The target is a bacterial HTH arsR-type domain-containing protein.

Target sequence: MPEANHDLCDTFCPSGGAEGLREKVVEVAGLSEIFKVLGDETRTKILYLLSFRELCVCDIATILDMSLPAISHHLRLLKALRLVKYRRDGKMVYYSLDDEHIVHLIREAQEHFAEYR

Starting minibinder: SIFMRIVNKLVRVGGGKPKQEVREEVEDMYIAALKDNSDEIIRKVFTDHVHYFFEGVSDEDLDELADMFIELINQ

This is the structural model for those sequences.
């Protein structure tokens, strides 16, 4: 018997090529964690702001009208997944998007969203 | 180090959080306080973060920790 409790589909469609895609699924293992973090209104706003320029924690808190600890917490979650980074310049710390992949991700998502509004 | 003394005291008095989580939260406070701030502002940054992240820190412990934090920022 080729399957036990999942016999609704037992072969791939005749066009071919789908079986070769099994190996591709491994390539995105764990990627969902990035989307879970992005599923927050505040974190989405932070990432969008940072797509324009680097900002310190105080600037972000002021723009979003939120407390410093709340913004600090969000930035730590974003940093843990390499969505943002910071640099120190004397007594100032500036956050930015981690790389151009993250910049493109946020901008493409915003452009798509704007087409439906 | 002053940093770790703050972490260890918050582990003891701050509601039972794991040490690694406390360490990360103290780092958050540190980064937030690095702007050119007076001791008064540094204290407010610290106490606001402690109230946000921790439960059950007495006023006496908070004052002691804040003094240590100000020393950390100013070294």
């Amino acid at each position: 018997m080729p399957e036990a409790n999942h016999d609704l589909c037992d072969t791939f469609c005749p066009s071919g090529g789908a079986e070769g895609l099994r190996e591709k699924v491994v390539e995105v293992a764990g990627l969902s964690e990035i989307f879970k973090v992005l599923g927050d209104e505040t974190r989405t706003k932070i990432l969008y702001l940072l797509s324009f320029r680097e900002l310190c924690v105080c600037d972000i808190a002021t723009i979003l009208d939120m407390s410093l600890p709340a913004i600090s917490h969000h930035l730590r979650l974003l940093k843990a997944l390499r969505l943002v980074k910071y640099r120190r310049d004397g007594k100032m710390v500036y956050y930015s998007l981690d790389d151009e992949h993250i910049v493109h991700l946020i901008r493409e998502a915003q452009e798509h969203f704007a087409e439906y509004r | 180090s002053i940093f770790m003394r703050i972490v260890n005291k918050l582990v003891r008095v701050g509601g039972g959080k794991p040490k690694q989580e406390v360490r990360e939260e103290v780092e958050d406070m540190y980064i937030a306080a690095l702007k050119d701030n007076s001791d008064e502002i540094i204290r407010k940054v610290f106490t606001d973060h402690v109230h946000y992240f921790f439960e059950g820190v007495s006023d006496e412990d908070l004052d002691e920790l804040a003094d240590m934090f100000i020393e950390l920022i100013n070294q």

Every structure here is computed, and every effect comes from comparing predicted interfaces rather than from measurement.

Q: Is the D36->F variant predicted to be a poorer binder than the starting design?

A: No, a far better one. In a binder loop, D36 only grazes target K91, whereas phenylalanine rests against target C58. The nonpolar ring probably suits cysteine better than a carboxylate does. Binder L34 also trades target V93 for K91, and binder I31 loses target Y95. This variant becomes the current lead.

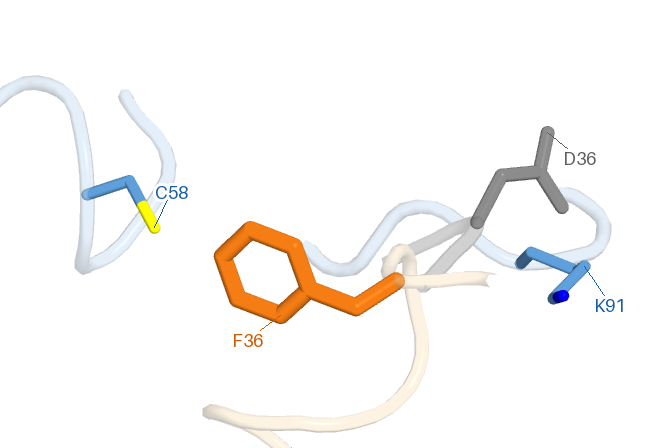
D36->F near target C58 and K91, with the old side chain gray, the new one orange and target residues blue. Dashes in these pictures mark polar contacts in a single prediction; only those that persist from model to model count as bonds in the text.

Q: Does the current lead's predicted binding survive F53->E intact?

A: No, it weakens sharply. F53, in binder helix 3, lies against target H73, and with glutamate there the binder cannot be placed reliably. A charged side chain is probably a poor replacement for a ring meeting histidine. F53 stays.

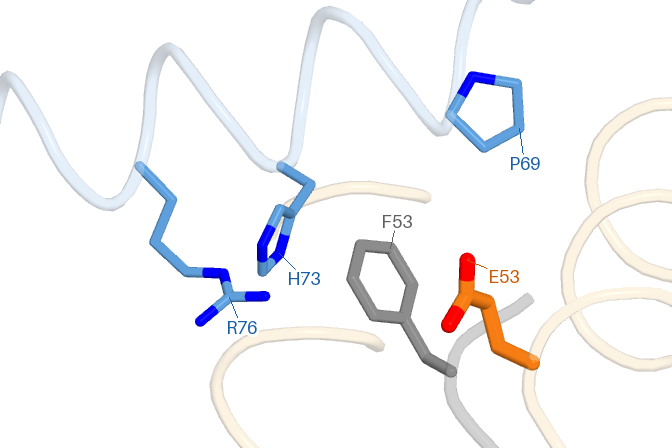
F53->E, with target P69, H73 and R76.

Q: How does H49->W + Y52->S rate in the prediction: helps, hurts or neutral?

A: It hurts badly. In binder helix 3, H49 contacts target L68 and P69 and hydrogen-bonds to S72, while Y52 covers target P69, A70 and H73. The variant has no dependable bound arrangement and is dropped. Crowding by tryptophan, loss of the tyrosine ring or both could be responsible.

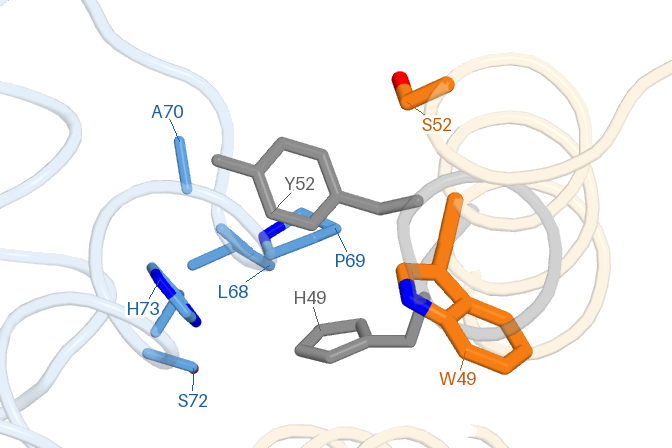
H49->W + Y52->S, with target L68, P69, A70, S72 and H73.

Q: Frankly, is L34->I + H49->Y bad news for predicted binding?

A: No, good news: it improves. Binder Y49 keeps histidine's contacts, packs against target S72 and adds a hydrogen bond to the backbone of target L68, plausibly through its longer reach. In binder helix 2, I34 keeps target K91 but gives up R88.

Elsewhere, binder E24 meets target R76, binder D28 shifts its packing from R76 to S72, binder F53 gains target P69, and binder Y52 loses target H73. The step does not separate the substitutions, and both pass into the current lead.

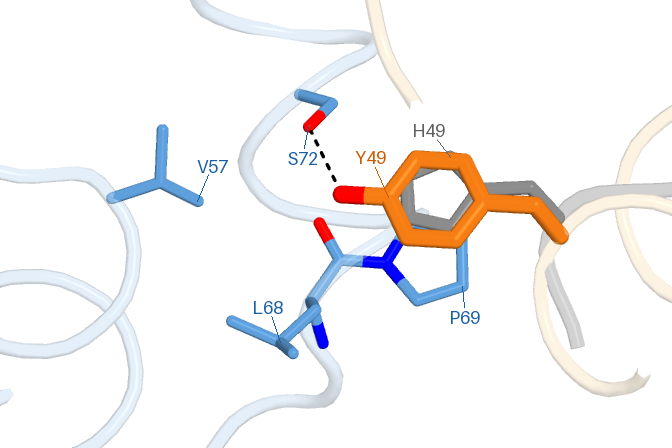
H49->Y, with target V57, L68, P69 and S72.

Q: Is the K35->P + F53->E variant expected to bind more poorly than the current lead?

A: Yes, much more poorly. Binder loop residue K35 lies against target C58 and M92, and proline keeps only M92. Binder E53 forms a salt bridge with target R76 but forfeits the ring's contacts with P69 and H73. F53->E has already done harm alone, so proline's share is unclear. Neither is kept.

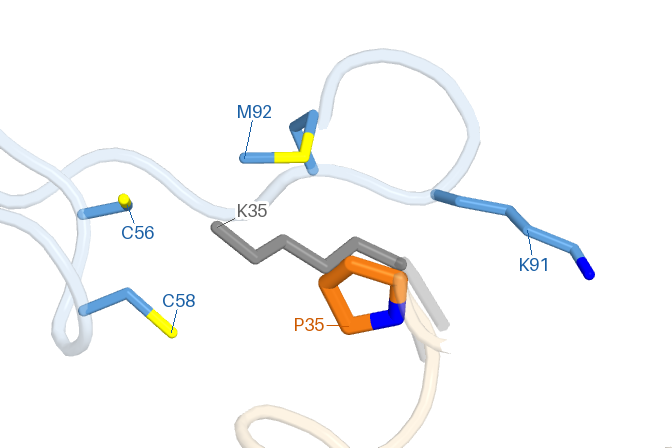
K35->P, with target C56, C58, K91 and M92.

Q: Does modelled binding come through K35->S intact?

A: No, it weakens. Serine makes a backbone-to-backbone hydrogen bond with target K91, but the packing against C58 and M92 disappears, and binder F53 loses target P69. Serine seems too short to replace lysine's long hydrocarbon stem, so K35 remains.

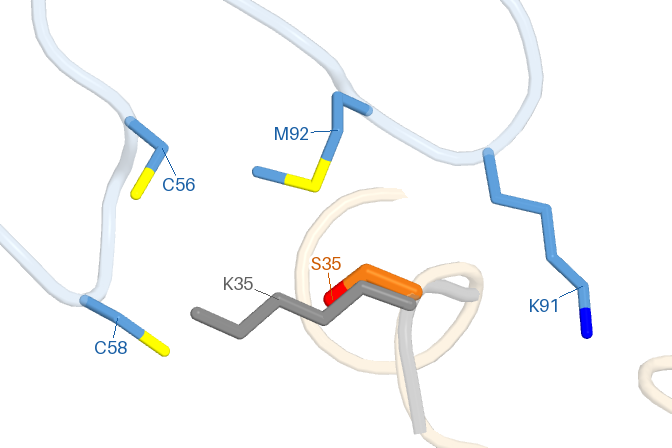
K35->S, with target C56, C58, K91 and M92.

Q: Is I34->W + V45->T predicted to help, hurt or be neutral?

A: It hurts greatly. Binder W34 keeps target K91, reaches V93 and adds hydrogen bonds with G90 and K91. In binder helix 3, threonine loses valine's faint contact with target L68. The richer contacts do not explain the decline, and neither substitution can be blamed alone. Both are discarded.

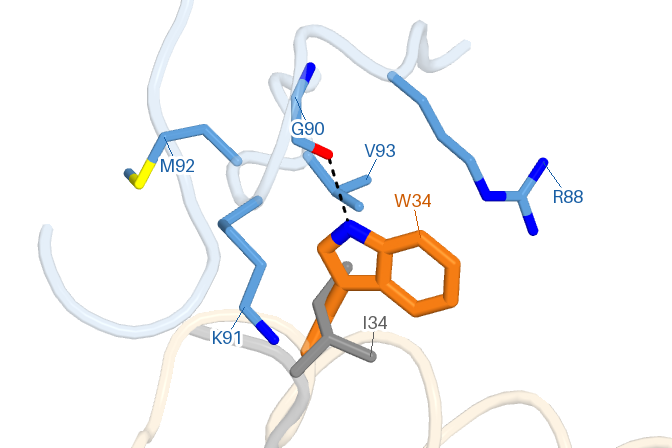
I34->W, with target R88, G90, K91, M92 and V93.

Q: In plain terms, is K35->F bad news for computed binding?

A: Yes, it suffers heavily. Phenylalanine touches target C58 and M92 as lysine does, and binder Y52 regains target H73, so the contacts offer no explanation. Lysine's charge or flexibility may matter in this loop, and the current lead keeps it.

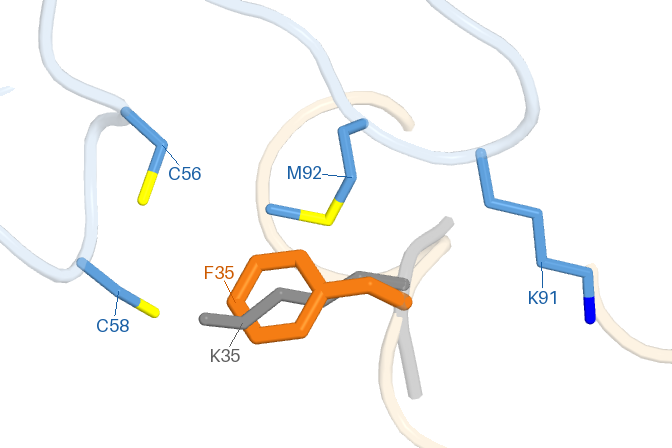
K35->F, with target C56, C58, K91 and M92.

Q: Does E21->R + Y52->F make a poorer predicted binder than the current lead?

A: No, a roughly equivalent one. Binder F52 still covers target P69 and A70, suggesting that the tyrosine hydroxyl is dispensable. In binder helix 2, E21 only brushes target R76, and arginine finds no lasting partner. R76 trades its salt bridge with binder E25 for one with E27 and gains a hydrogen bond to the backbone of binder E24. The current lead is unchanged.

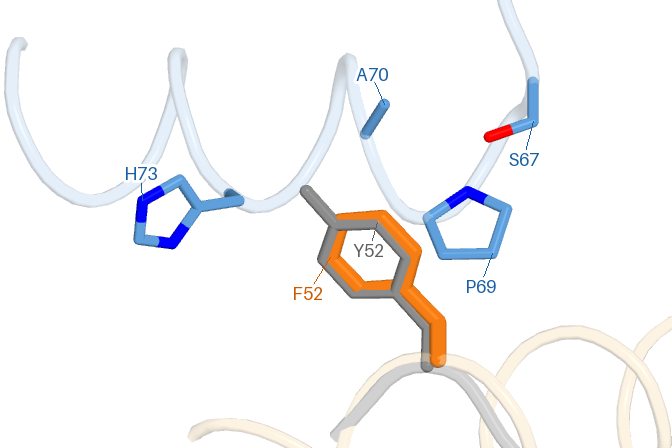
Y52->F, with target S67, P69, A70 and H73.

Q: Is binding expected to survive E24->Y + Y49->W intact?

A: No, it falls steeply, and no reliable complex emerges. This step replaces binder E24, which leans on target R76, and binder Y49, which hydrogen-bonds to target L68 and S72. Losing the acid near arginine or enlarging the ring could each be costly. Neither is carried forward.

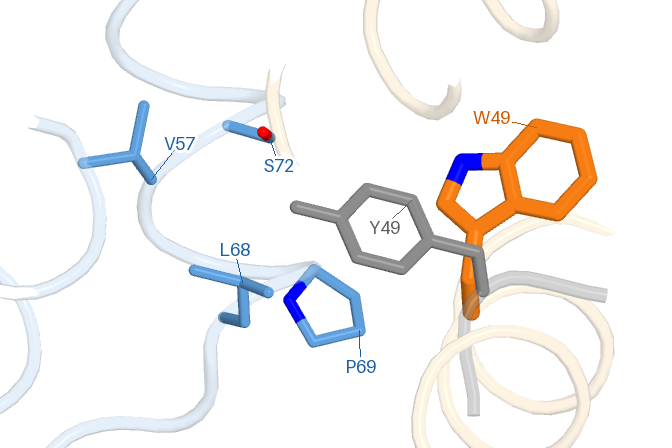
Y49->W, with target V57, L68, P69 and S72.

Q: What is the computed verdict on E27->I: helps, hurts or neutral?

A: About neutral. E27, in binder helix 2, hydrogen-bonds to target Y86, which isoleucine only skims. That bond apparently adds little, perhaps because water can satisfy the same groups. The current lead retains E27.

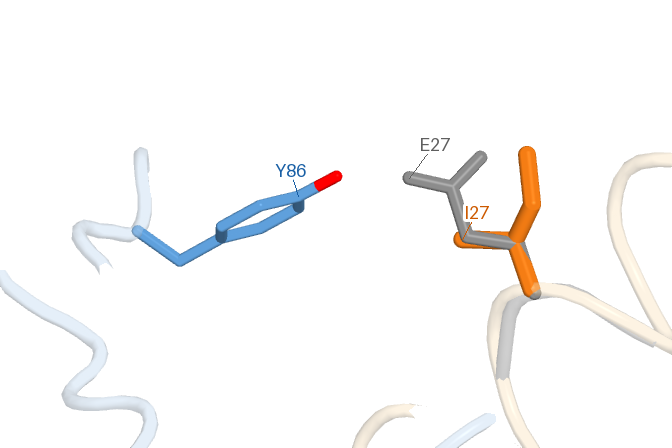
E27->I, with target Y86.

Q: Honestly, is E24->D bad news for predicted binding?

A: No, it changes little. The shorter acid in binder helix 2 still rests against target R76, and binder Y52 picks up target H73. Exact side-chain length seems unimportant here, and E24 stays.

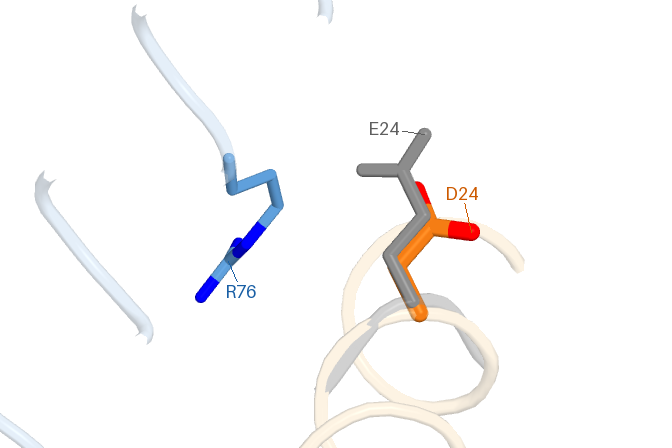
E24->D, with target R76.

Q: Is the K35->I variant modelled as a poorer binder than the current lead?

A: Yes, far poorer. Isoleucine holds target M92 but loses C58, although binder Y52 gains target H73. Since phenylalanine keeps C58 and also fares badly, that loss is unlikely to be the whole story. This loop position may disfavor bulky hydrophobic side chains, and lysine is retained.

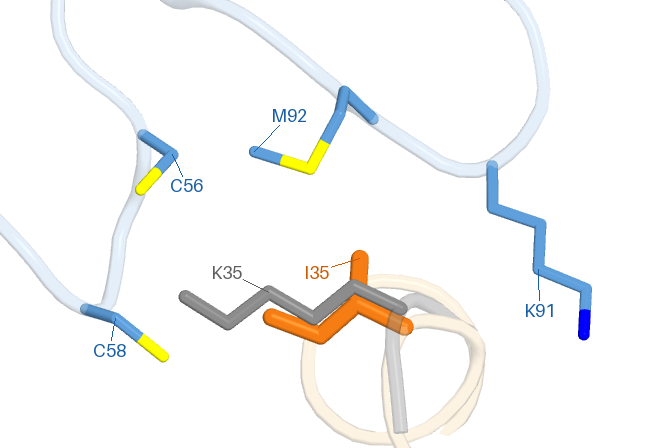
K35->I, with target C56, C58, K91 and M92.

Q: Does predicted binding remain intact after V45->E?

A: No, it weakens greatly. Glutamate in binder helix 3 presses against target L68, which valine hardly reaches, and a charge beside leucine is probably unfavorable. Binder F36 also loses target C58, while binder D28 shifts its packing from target S72 to R76. V45 stays.

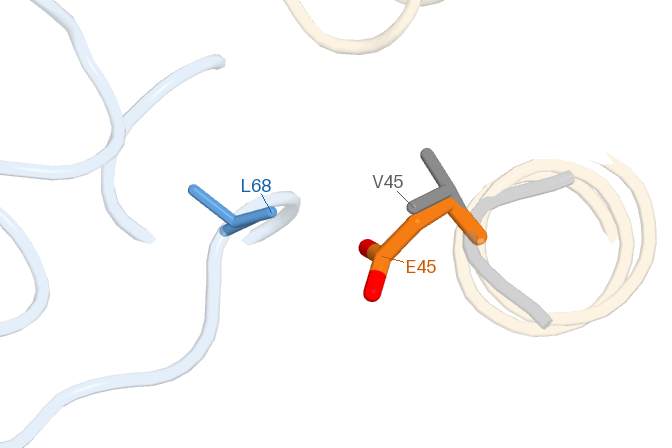
V45->E, with target L68.

Q: How does I34->A + K35->S rate for modelled binding: helpful, harmful or neutral?

A: Harmful. Binder A34 scarcely reaches target K91, and binder S35 contacts target M92 but not C58. Shortening these neighbors plausibly thins the packing where helix 2 meets the loop. K35->S also hurts alone, so alanine's effect is uncertain. The pair is set aside.

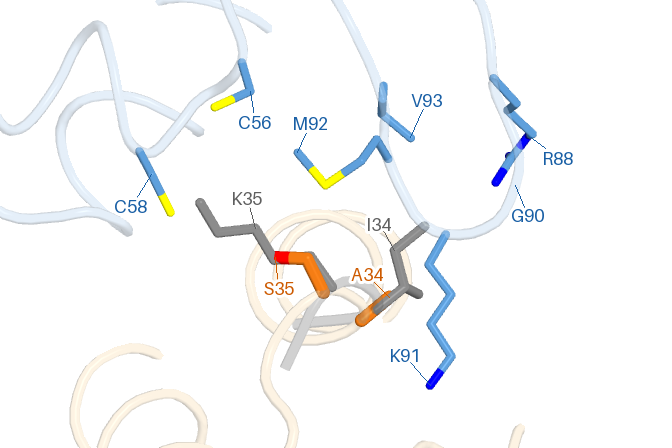
I34->A + K35->S, with target C56, C58, R88, G90, K91, M92 and V93.

Q: Put simply, is Y49->W bad news for expected binding?

A: Yes, it suffers severely. Binder Y49 fits against target L68, P69 and S72, and tryptophan alone is enough to leave the binder's placement uncertain. It is probably too bulky, and it lacks tyrosine's hydrogen-bonding hydroxyl. This could also account for the earlier steps containing W49, without clearing the accompanying substitutions. Y49 stays.

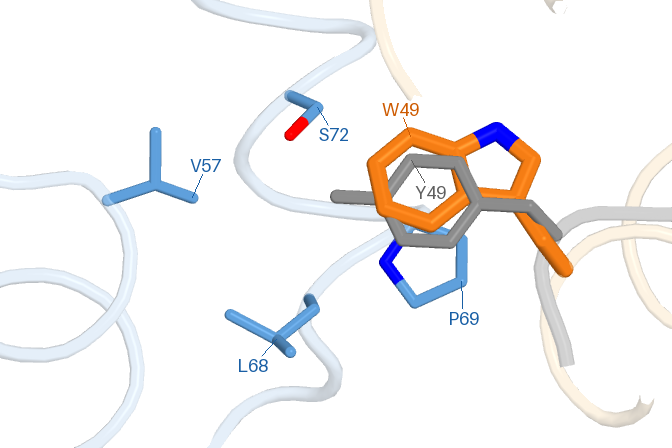
Y49->W, with target V57, L68, P69 and S72.

Q: Is the Y30->I + F36->D variant predicted to bind less well than the current lead?

A: Yes, far less well, with no trustworthy bound structure. Y30, in binder helix 2, makes only glancing contact with target R88, while binder F36 sits against target C58. Undoing the favorable D36->F is the likelier cause, though Y30->I is not tested alone. Neither is adopted.

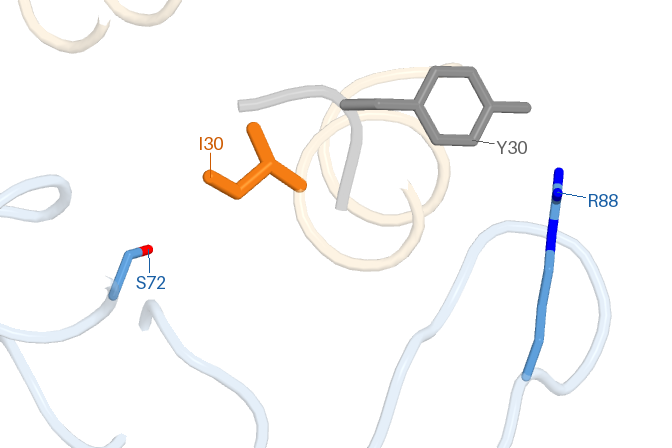
Y30->I, with the variant laid onto the earlier design's pose beside target S72 and R88.

The best design overall carries L34->I + D36->F + H49->Y. It is predicted to bind far better than the start, and its interface is modelled with confidence.

Final sequence: SIFMRIVNKLVRVGGGKPKQEVREEVEDMYIAAIKFNSDEIIRKVFTDYVHYFFEGVSDEDLDELADMFIELINQ

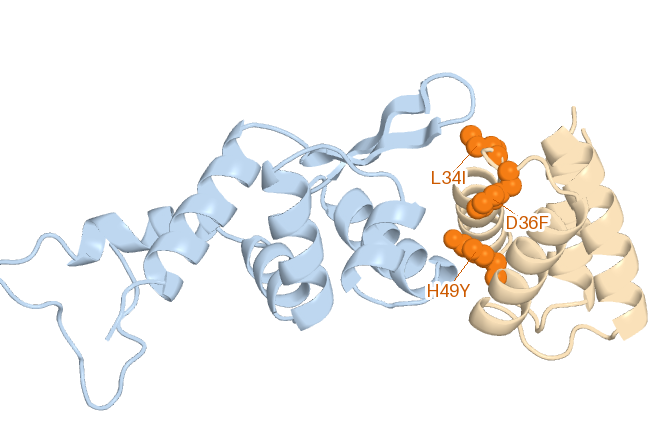
The whole final complex, with the target pale blue, the binder pale orange and side chains that differ from the start as orange spheres.

Against this target, the predictions favor aromatic side chains on the binder: phenylalanine at 36 against target C58, tyrosine at 49 against target L68, P69 and S72, and phenylalanine at 53 against target P69 and H73. Binder position 52 appears to accept tyrosine or phenylalanine over target P69 and A70. Lysine is preferred at binder position 35, along target C58 and M92, with binder I31 and I34 covering target Y86, V93 and K91 nearby. Binder acids E24, E25 and D28 surround target R76, though position 24 tolerates a shorter acid and nearby 27 tolerates isoleucine.

The predictions argue against tryptophan at binder position 49, aspartate at 36, glutamate at 45 or 53, and serine or especially bulky hydrophobic residues at 35. They favor side chains matched to each patch in size and polarity, since added contacts alone do not ensure a better design.